The target is the bacterial regulatory protein RecX, or possibly one domain of it. The starting binder is a nanobody that the modelling cannot place on the target with any confidence, so we begin without a trustworthy map of its contacts. Every structure and binding outcome here is computed, not measured.

Target: MLHWIKKRTTLKSYARQLPLFLKKRYGKHKRYSAEEIKTSIQKAGFDNSFIEYAYAIFMSRTEFGGLKQKNQDIEDYDTLRKKIAKSFFSGNTSFTIHDVLESAFIPKK

Starting nanobody: QVQLVESGGALVQPGGSLRLSCAASGFTLGDGTMRWYRQAPGKEREWVAGMELDDGYTSYEDSVKGRFTISRDDARNTVYLQMNSLKPEDTAVYYCNVILDGSYWGQGTQVTVSS

Predicted complex (target, then binder):
């Protein structure tokens, strides 16, 4: 129950806030590396407990495949993206980095 | 095996130009993401420029926009960084990087901008 709340809060931050950090630090791209994603999560202070979802949002299928080959405990790319799409993109599993950036914002106050 | 070899680093005067090369082997420039990074003494490695290999989309860090241009030559399997109007703050080791099934790095090439 606490794990579910933490997961949903974290995934929302990956979908709504992390994209603007990635764009600011690395420029606008169709994909980001695992290192870029991990560094942005660390530097921005996001929770890293669900980082495979950030990888599924921001990496290409090919790059994720290489990551999964080295760490086979990770769920497959399509399963992770389906879960993200259900929660944040109205079930559209074909969402792009452009779509993610269009829906993202950083709360500033 | 994927390999990247940078070249073209040199000592130049402020206002000068250099072209860096990143020769790739073990894969063809067709899908993936090429990046240039730089690291000055005592600083973190920072992103400079990037290119999506499938459609040629490019982007640049703000301090180099208008001065640096990333390009490629598919026949030579090589990516370039043309650096114009060089400043002392551009002094760094420049690395190329490719994102494929993982992240692969070259050894770096030294650029020094000094009077």

Residues are numbered sequentially along each chain, not by an antibody scheme. Replacements are always in the binder, and each step is compared with the running best.

## Step 1: G50L + Y57L

These replacements put leucine at two CDR2 positions with no known partners. Should the variant bind worse than the running best?

Prediction: yes, worse. Its placement is still uncertain, so contacts cannot say why.

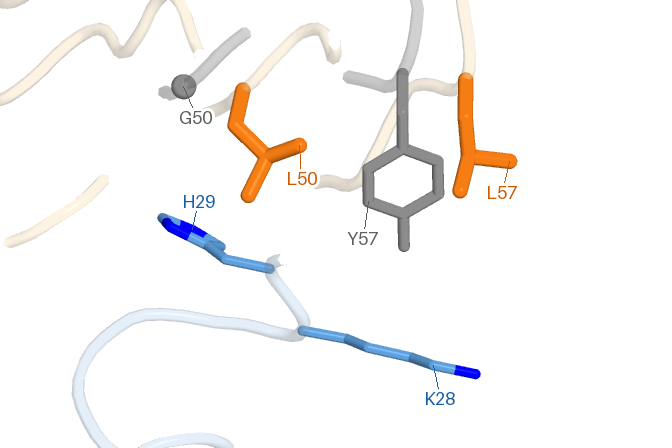
G50L + Y57L near target K28 and H29, with old side chains gray, new ones orange and target residues blue. Dashes in these pictures mark polar contacts in a single prediction; the text follows the consensus of the predictions, so the two can differ.

## Step 2: E52L + S103K

CDR2 loses an acid and CDR3 gains a base, again at sites without established contacts. Does the binder attach better?

Prediction: no, it attaches less well. No dependable pose emerges to explain the drop.

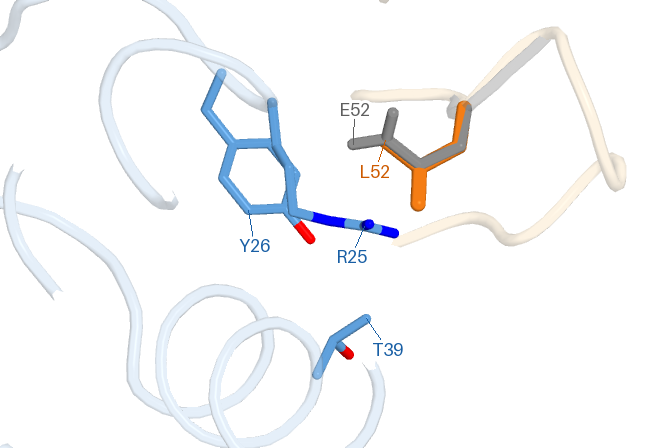
E52L with target R25, Y26 and T39, the old binder laid onto the new pose.

## Step 3: D55E + L100D + D101E

Two aspartates lengthen and a CDR3 leucine turns acidic, all with unknown partners. How does this look for binding?

Prediction: poor; binding deteriorates. The pose remains unresolved, and extra negative charge here is evidently not enough.

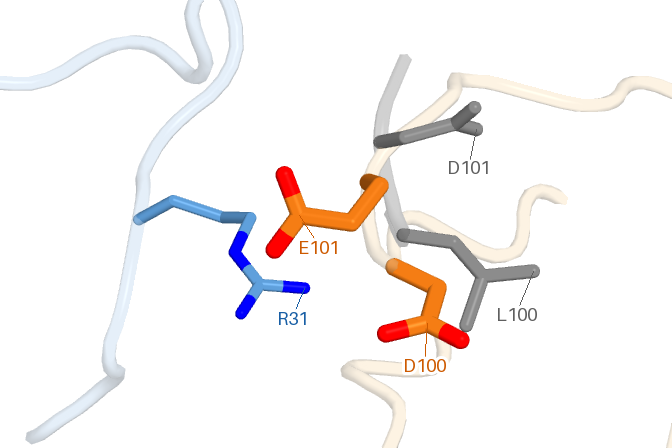
L100D and D101E with target R31, the old binder laid onto the new pose.

## Step 4: Y57K + D101E

A lysine replaces the CDR2 tyrosine, and D101 lengthens. Neither has assigned contacts. What should we expect?

Prediction: weaker binding, likely. With no reliable placement to interpret, the starting design stays the running best.

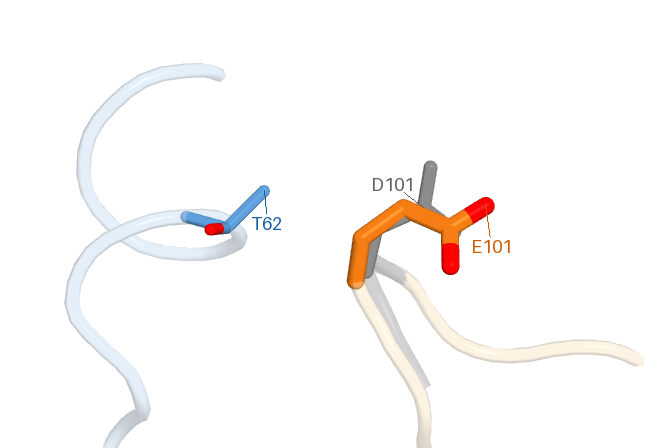
D101E with target T62, the old binder laid onto the new pose.

## Step 5: G56S + L100I

A CDR2 glycine gains a small polar side chain, and a CDR3 leucine becomes its isomer. Their surroundings are unknown. Is binding unchanged?

Prediction: no, binding goes up, and both replacements are carried forward. A credible pose appears, with S56 brushing target K30 and I100 grazing target S60 and E63. Such light contacts explain little, though either residue might help by restricting its loop's flexibility.

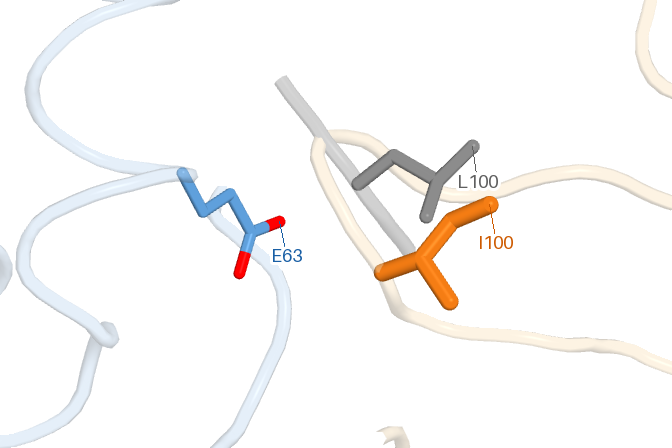
L100I beside target E63.

## Step 6: D31E + T33Y

In CDR1, D31 forms a salt bridge with target R31. T33 hydrogen-bonds to that arginine and rests against it and target H29. Does the variant gain or lose affinity?

Prediction: it loses a great deal, and the pose becomes unreliable. Enlarging both residues together may upset their fit around the arginine.

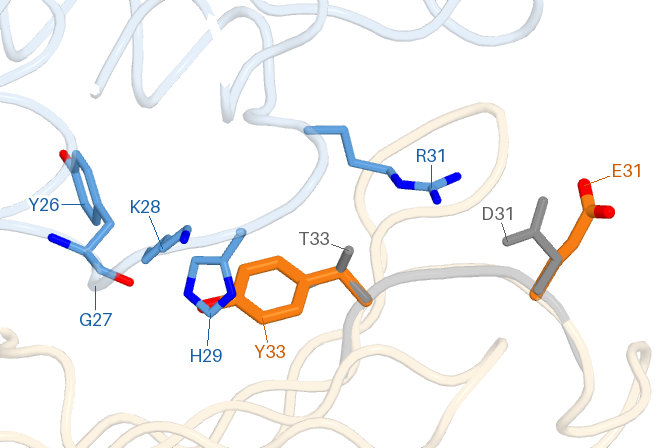
D31E + T33Y laid onto the earlier pose, with target Y26 to H29 and R31.

## Step 7: G50Y + S56Q + Y57R

G50 and S56 lightly touch target H29 and K30 respectively, while Y57 lies against target K28 and H29. Should this rebuilt CDR2 bind worse?

Prediction: yes, far worse, with no secure placement. Tyrosine may be too bulky at position 50, and arginine would bring positive charge to an already basic target loop.

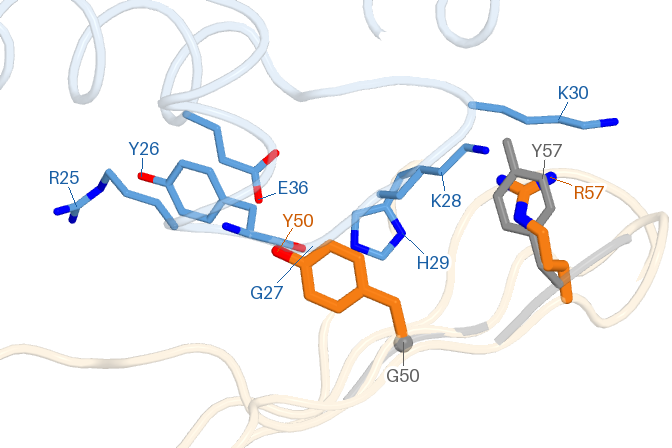
G50Y and Y57R laid onto the earlier pose, with target R25 to K30 and E36.

## Step 8: E52D + D101R

E52 nestles against target H29 and K30, hydrogen-bonding to the histidine and to the lysine's backbone. D101 leans on target T62. Does the binder attach better with these replacements?

Prediction: no, less well, and the pose is again in doubt. Aspartate may be too short for glutamate's bonds, but the charge reversal at 101 could also be responsible.

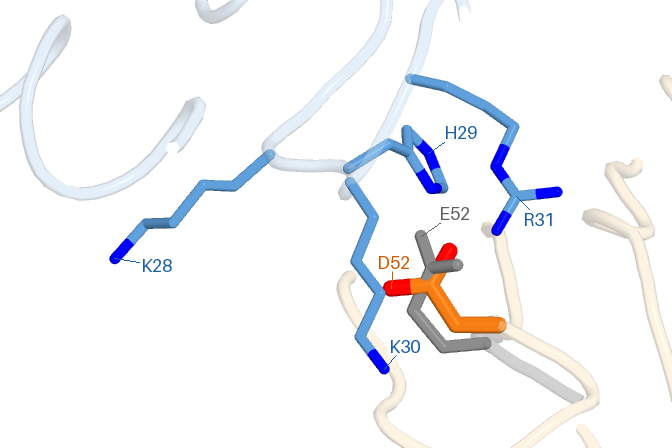
E52D beside target K28, H29, K30 and R31.

## Step 9: T33Y + I100K

T33 sits against target H29 and R31, hydrogen-bonding to the latter, while I100 only skims target S60 and E63. How does this pair look?

Prediction: very promising; binding improves greatly, and this becomes the running best. Y33 lies against target R31 and S33, and hydrogen-bonds to target E63 and the backbone of target Y32 and S33. K100 makes a backbone-to-backbone hydrogen bond with E63.

The neighbours rearrange too. Binder D31 loses its salt bridge, and binder E52 leaves target H29 to pair with target R31, which also gains hydrogen bonds from binder G32 and R35. Tyrosine's reach plausibly ties the target's loop to the helix bearing E63. Yet T33Y was also in step 6, so its companion replacement seems to matter.

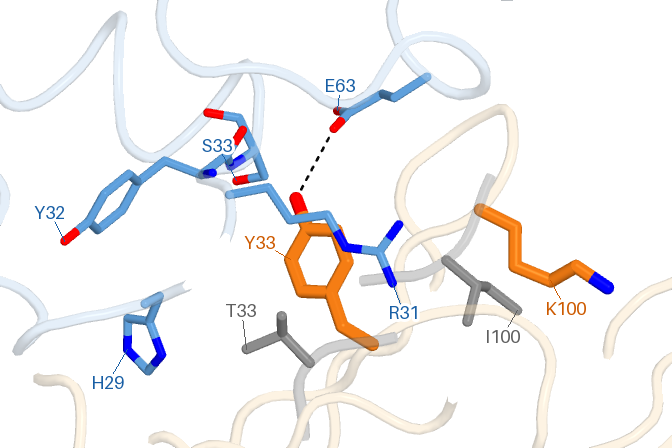
T33Y + I100K with target H29, R31, Y32, S33 and E63.

## Step 10: Y33T + K100R

Y33 spans target R31 to S33 and E63, and K100 bonds to the E63 backbone. What should we expect from threonine and arginine here?

Prediction: much weaker binding. T33 returns to target H29 and R31, and R100 makes only glancing contact with target S60 and E63. Binder D31 regains its salt bridge, but the hydrogen bonds from positions 33 and 100 to E63 vanish, suggesting the newer arrangement is worth more.

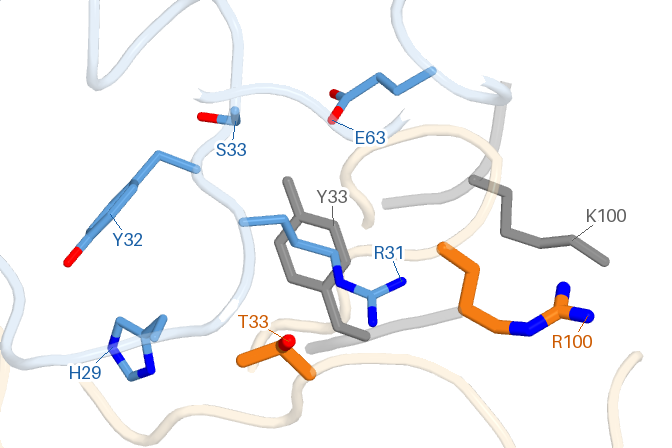
Y33T + K100R with target H29, R31, Y32, S33 and E63.

## Step 11: D31E + L53F + S59N

Binder D31 and L53 have no lasting contact with the target, while S59 hydrogen-bonds to the backbone of target K28. Is binding unchanged?

Prediction: no, it rises sharply, and all three replacements are kept. N59 preserves the K28 bond, while E31 and F53 make no stable contact. Some hydrogen bonds even disappear, including those from binder Y33 and E52 to the backbone of target Y32 and K30 respectively. The contacts do not explain this gain; better-shaped binder loops are one guess.

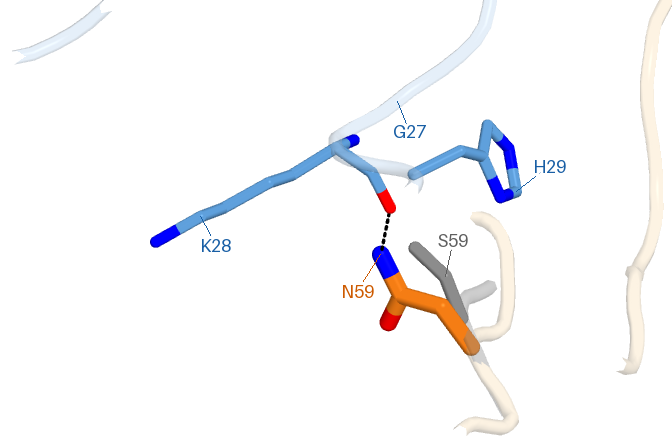
S59N beside target G27, K28 and H29.

## Step 12: Y33T + Y57S

Y33 rests on target R31 and bonds to target S33 and E63. Y57 lies along target K28 to K30 and bonds to the K28 backbone. Does shrinking both gain or lose affinity?

Prediction: it loses heavily. T33 retains only the R31 contact, and S57 just brushes K30. Binder D54 gains a salt bridge with K30, apparently too little to replace the rings' surface and hydrogen bonds.

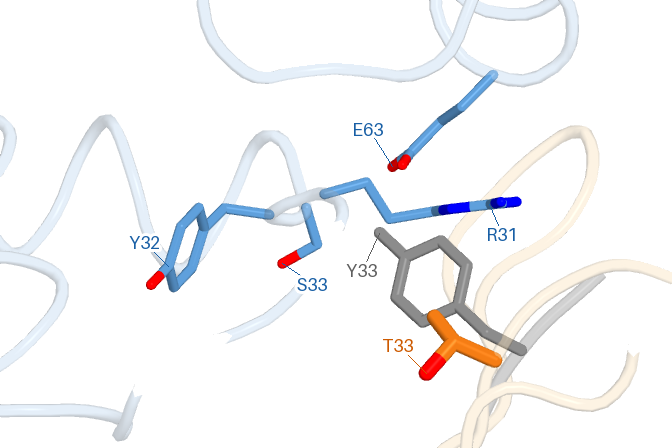
Y33T with target R31, Y32, S33 and E63.

## Step 13: R35H + G50D + S103P

Binder R35 contacts target H29, bonds to the backbone of target R31 and forms a salt bridge with target E36. G50 and S103 graze target H29 and E35 respectively. Should this variant bind worse?

Prediction: yes, far worse, and it cannot be placed reliably. Histidine lacks arginine's reach and dependable charge, though crowding at 50 or a proline-stiffened CDR3 could contribute.

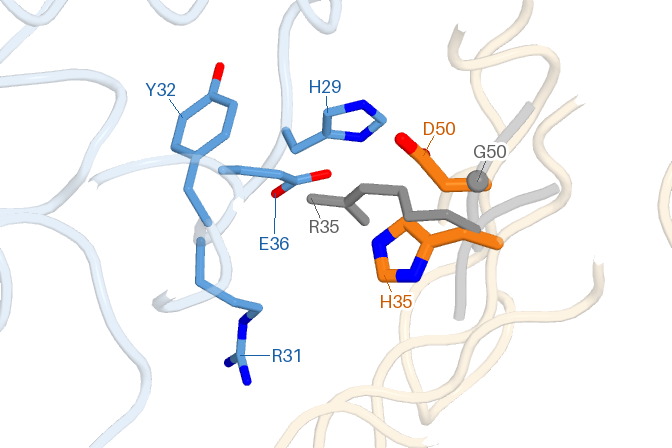
R35H and G50D laid onto the earlier pose, with target H29, R31, Y32 and E36.

## Step 14: E52Q + D101N

E52 lies against target K30 and pairs with target R31. D101 lightly touches target T62, E63, G66 and L67. Does the binder attach better with amides in their place?

Prediction: no, much less well, with no trustworthy pose. These replacements keep shape but remove charge, so the E52 salt bridge is a likely casualty, although D101N is not tested separately.

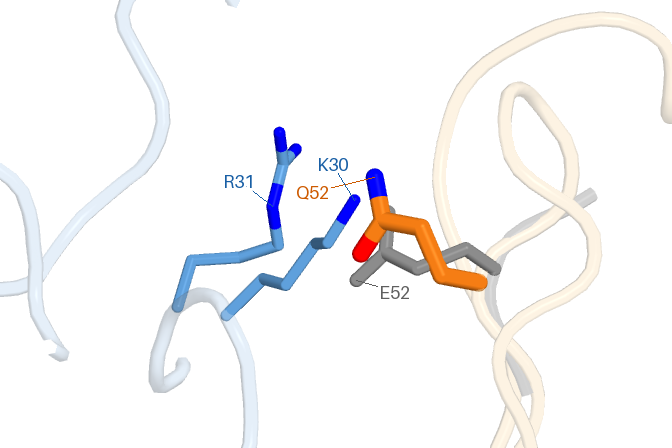
E52Q laid onto the earlier pose, with target K30 and R31.

## Step 15: Y57W + I99T

Y57 covers target K28 to K30 and bonds to the K28 backbone, while I99 presses against target S33 and E63. How do these replacements look?

Prediction: very poor; binding deteriorates sharply. W57 only skims K28, without the hydrogen bond, and T99 keeps E63 but loses S33. The larger ring seems not to fit tyrosine's place, and threonine offers less nonpolar surface.

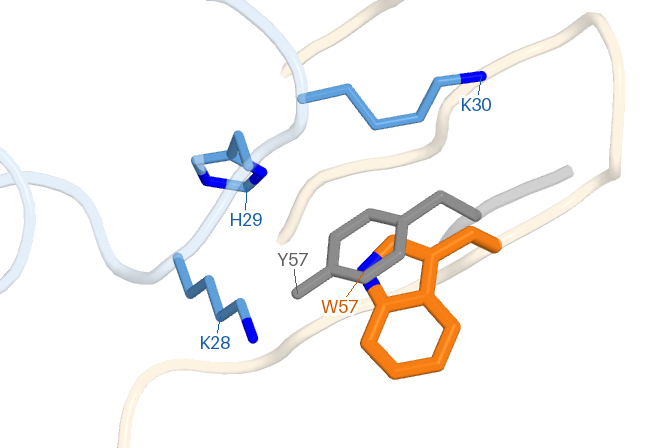
Y57W beside target K28, H29 and K30.

## Step 16: Y33W + G50T + S103M

Y33 links target R31, S33 and E63, while G50 and S103 sit at the edges of target H29 and E35 respectively. What should we expect from enlarging all three?

Prediction: much weaker binding, and an uncertain pose. Tryptophan lacks tyrosine's hydroxyl, and added bulk at any of these sites might crowd the interface.

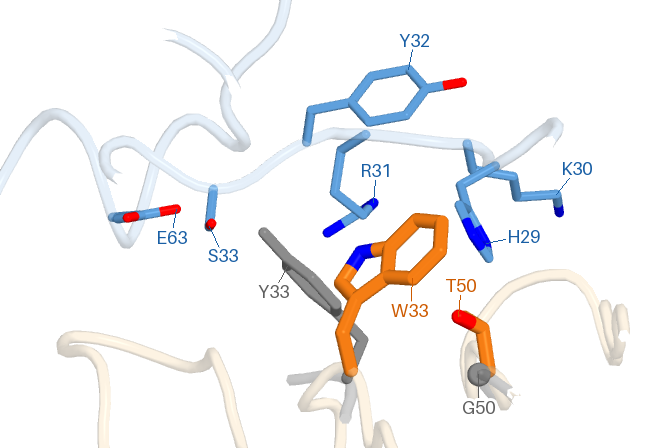
Y33W and G50T laid onto the earlier pose, with target H29 to S33 and E63.

## Step 17: Y33T + I99L

Y33 and I99 both contact target S33 and E63, and the tyrosine also meets target R31. Do these replacements leave binding unchanged?

Prediction: no, it falls steeply, and no convincing pose remains. Losing tyrosine probably hurts, as steps 10 and 12 suggest, but leucine's different branching may add to the damage.

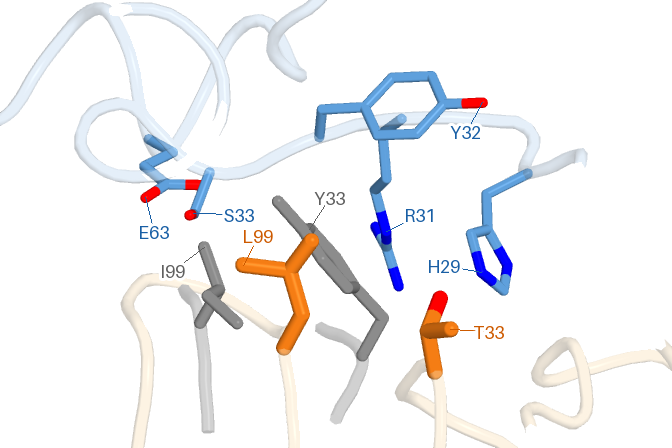
Y33T + I99L with target H29, R31, Y32, S33 and E63.

## Step 18: L29F + G32A + Y33I

Binder L29 and G32 have no persistent target contacts, while Y33 engages target R31, S33 and E63. Does the variant gain or lose affinity?

Prediction: it loses affinity. F29 and A32 make no lasting contact, and binder E52 regains its bond to the backbone of target K30. I33 still rests on R31 but cannot make tyrosine's side-chain hydrogen bonds, a plausible reason for the loss.

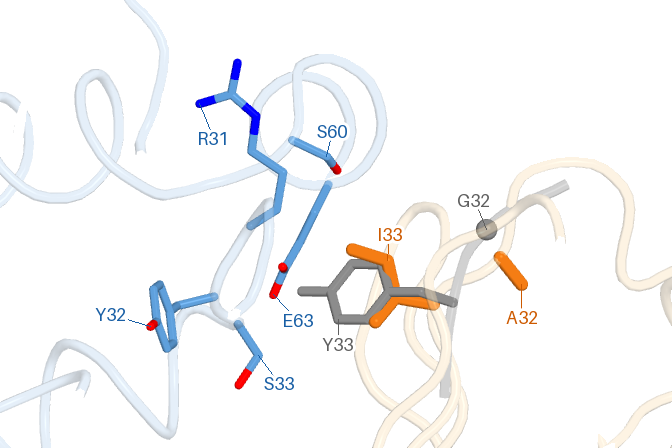
G32A and Y33I with target R31, Y32, S33, S60 and E63.

## What this target wants

The overall best is the design from step 11, carrying D31E + T33Y + L53F + G56S + S59N + L100K. It has a confident modelled interface and is predicted to bind far better than the start.

Final nanobody: QVQLVESGGALVQPGGSLRLSCAASGFTLGEGYMRWYRQAPGKEREWVAGMEFDDSYTNYEDSVKGRFTISRDDARNTVYLQMNSLKPEDTAVYYCNVIKDGSYWGQGTQVTVSS

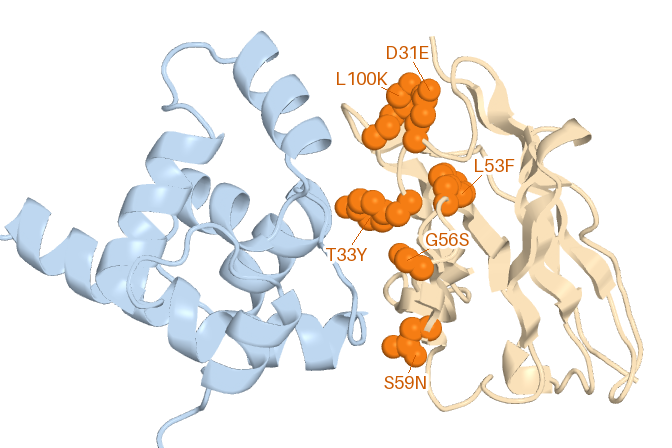
The final complex, with the target pale blue, the binder pale orange and side chains that differ from the start as orange spheres.

The predictions favor a binder that holds the target's basic loop, K28 to S33, while reaching target E63. Replacements always came in groups, so each position's preference is an inference.

On the binder, the favored core is tyrosine at 33 and 57, combining flat rings with hydrogen bonding. Glutamate at 52 pairs with target R31, and arginine at 35 with target E36. Small polar residues at 56 and 59 bond to target K30 and K28, while isoleucine at 99 fits against target S33 and E63. Lysine is favored at 100, although its bond uses the backbone.

The binder's framework also contributes, though it is never varied. Y37 and W47 rest on target Y26, E44 pairs with target R25 and K43, and W105 meets target E35.

The predictions argue against replacing either key tyrosine, even with tryptophan, against removing the charges at 35, 52 and 101, and against adding a side chain at G50.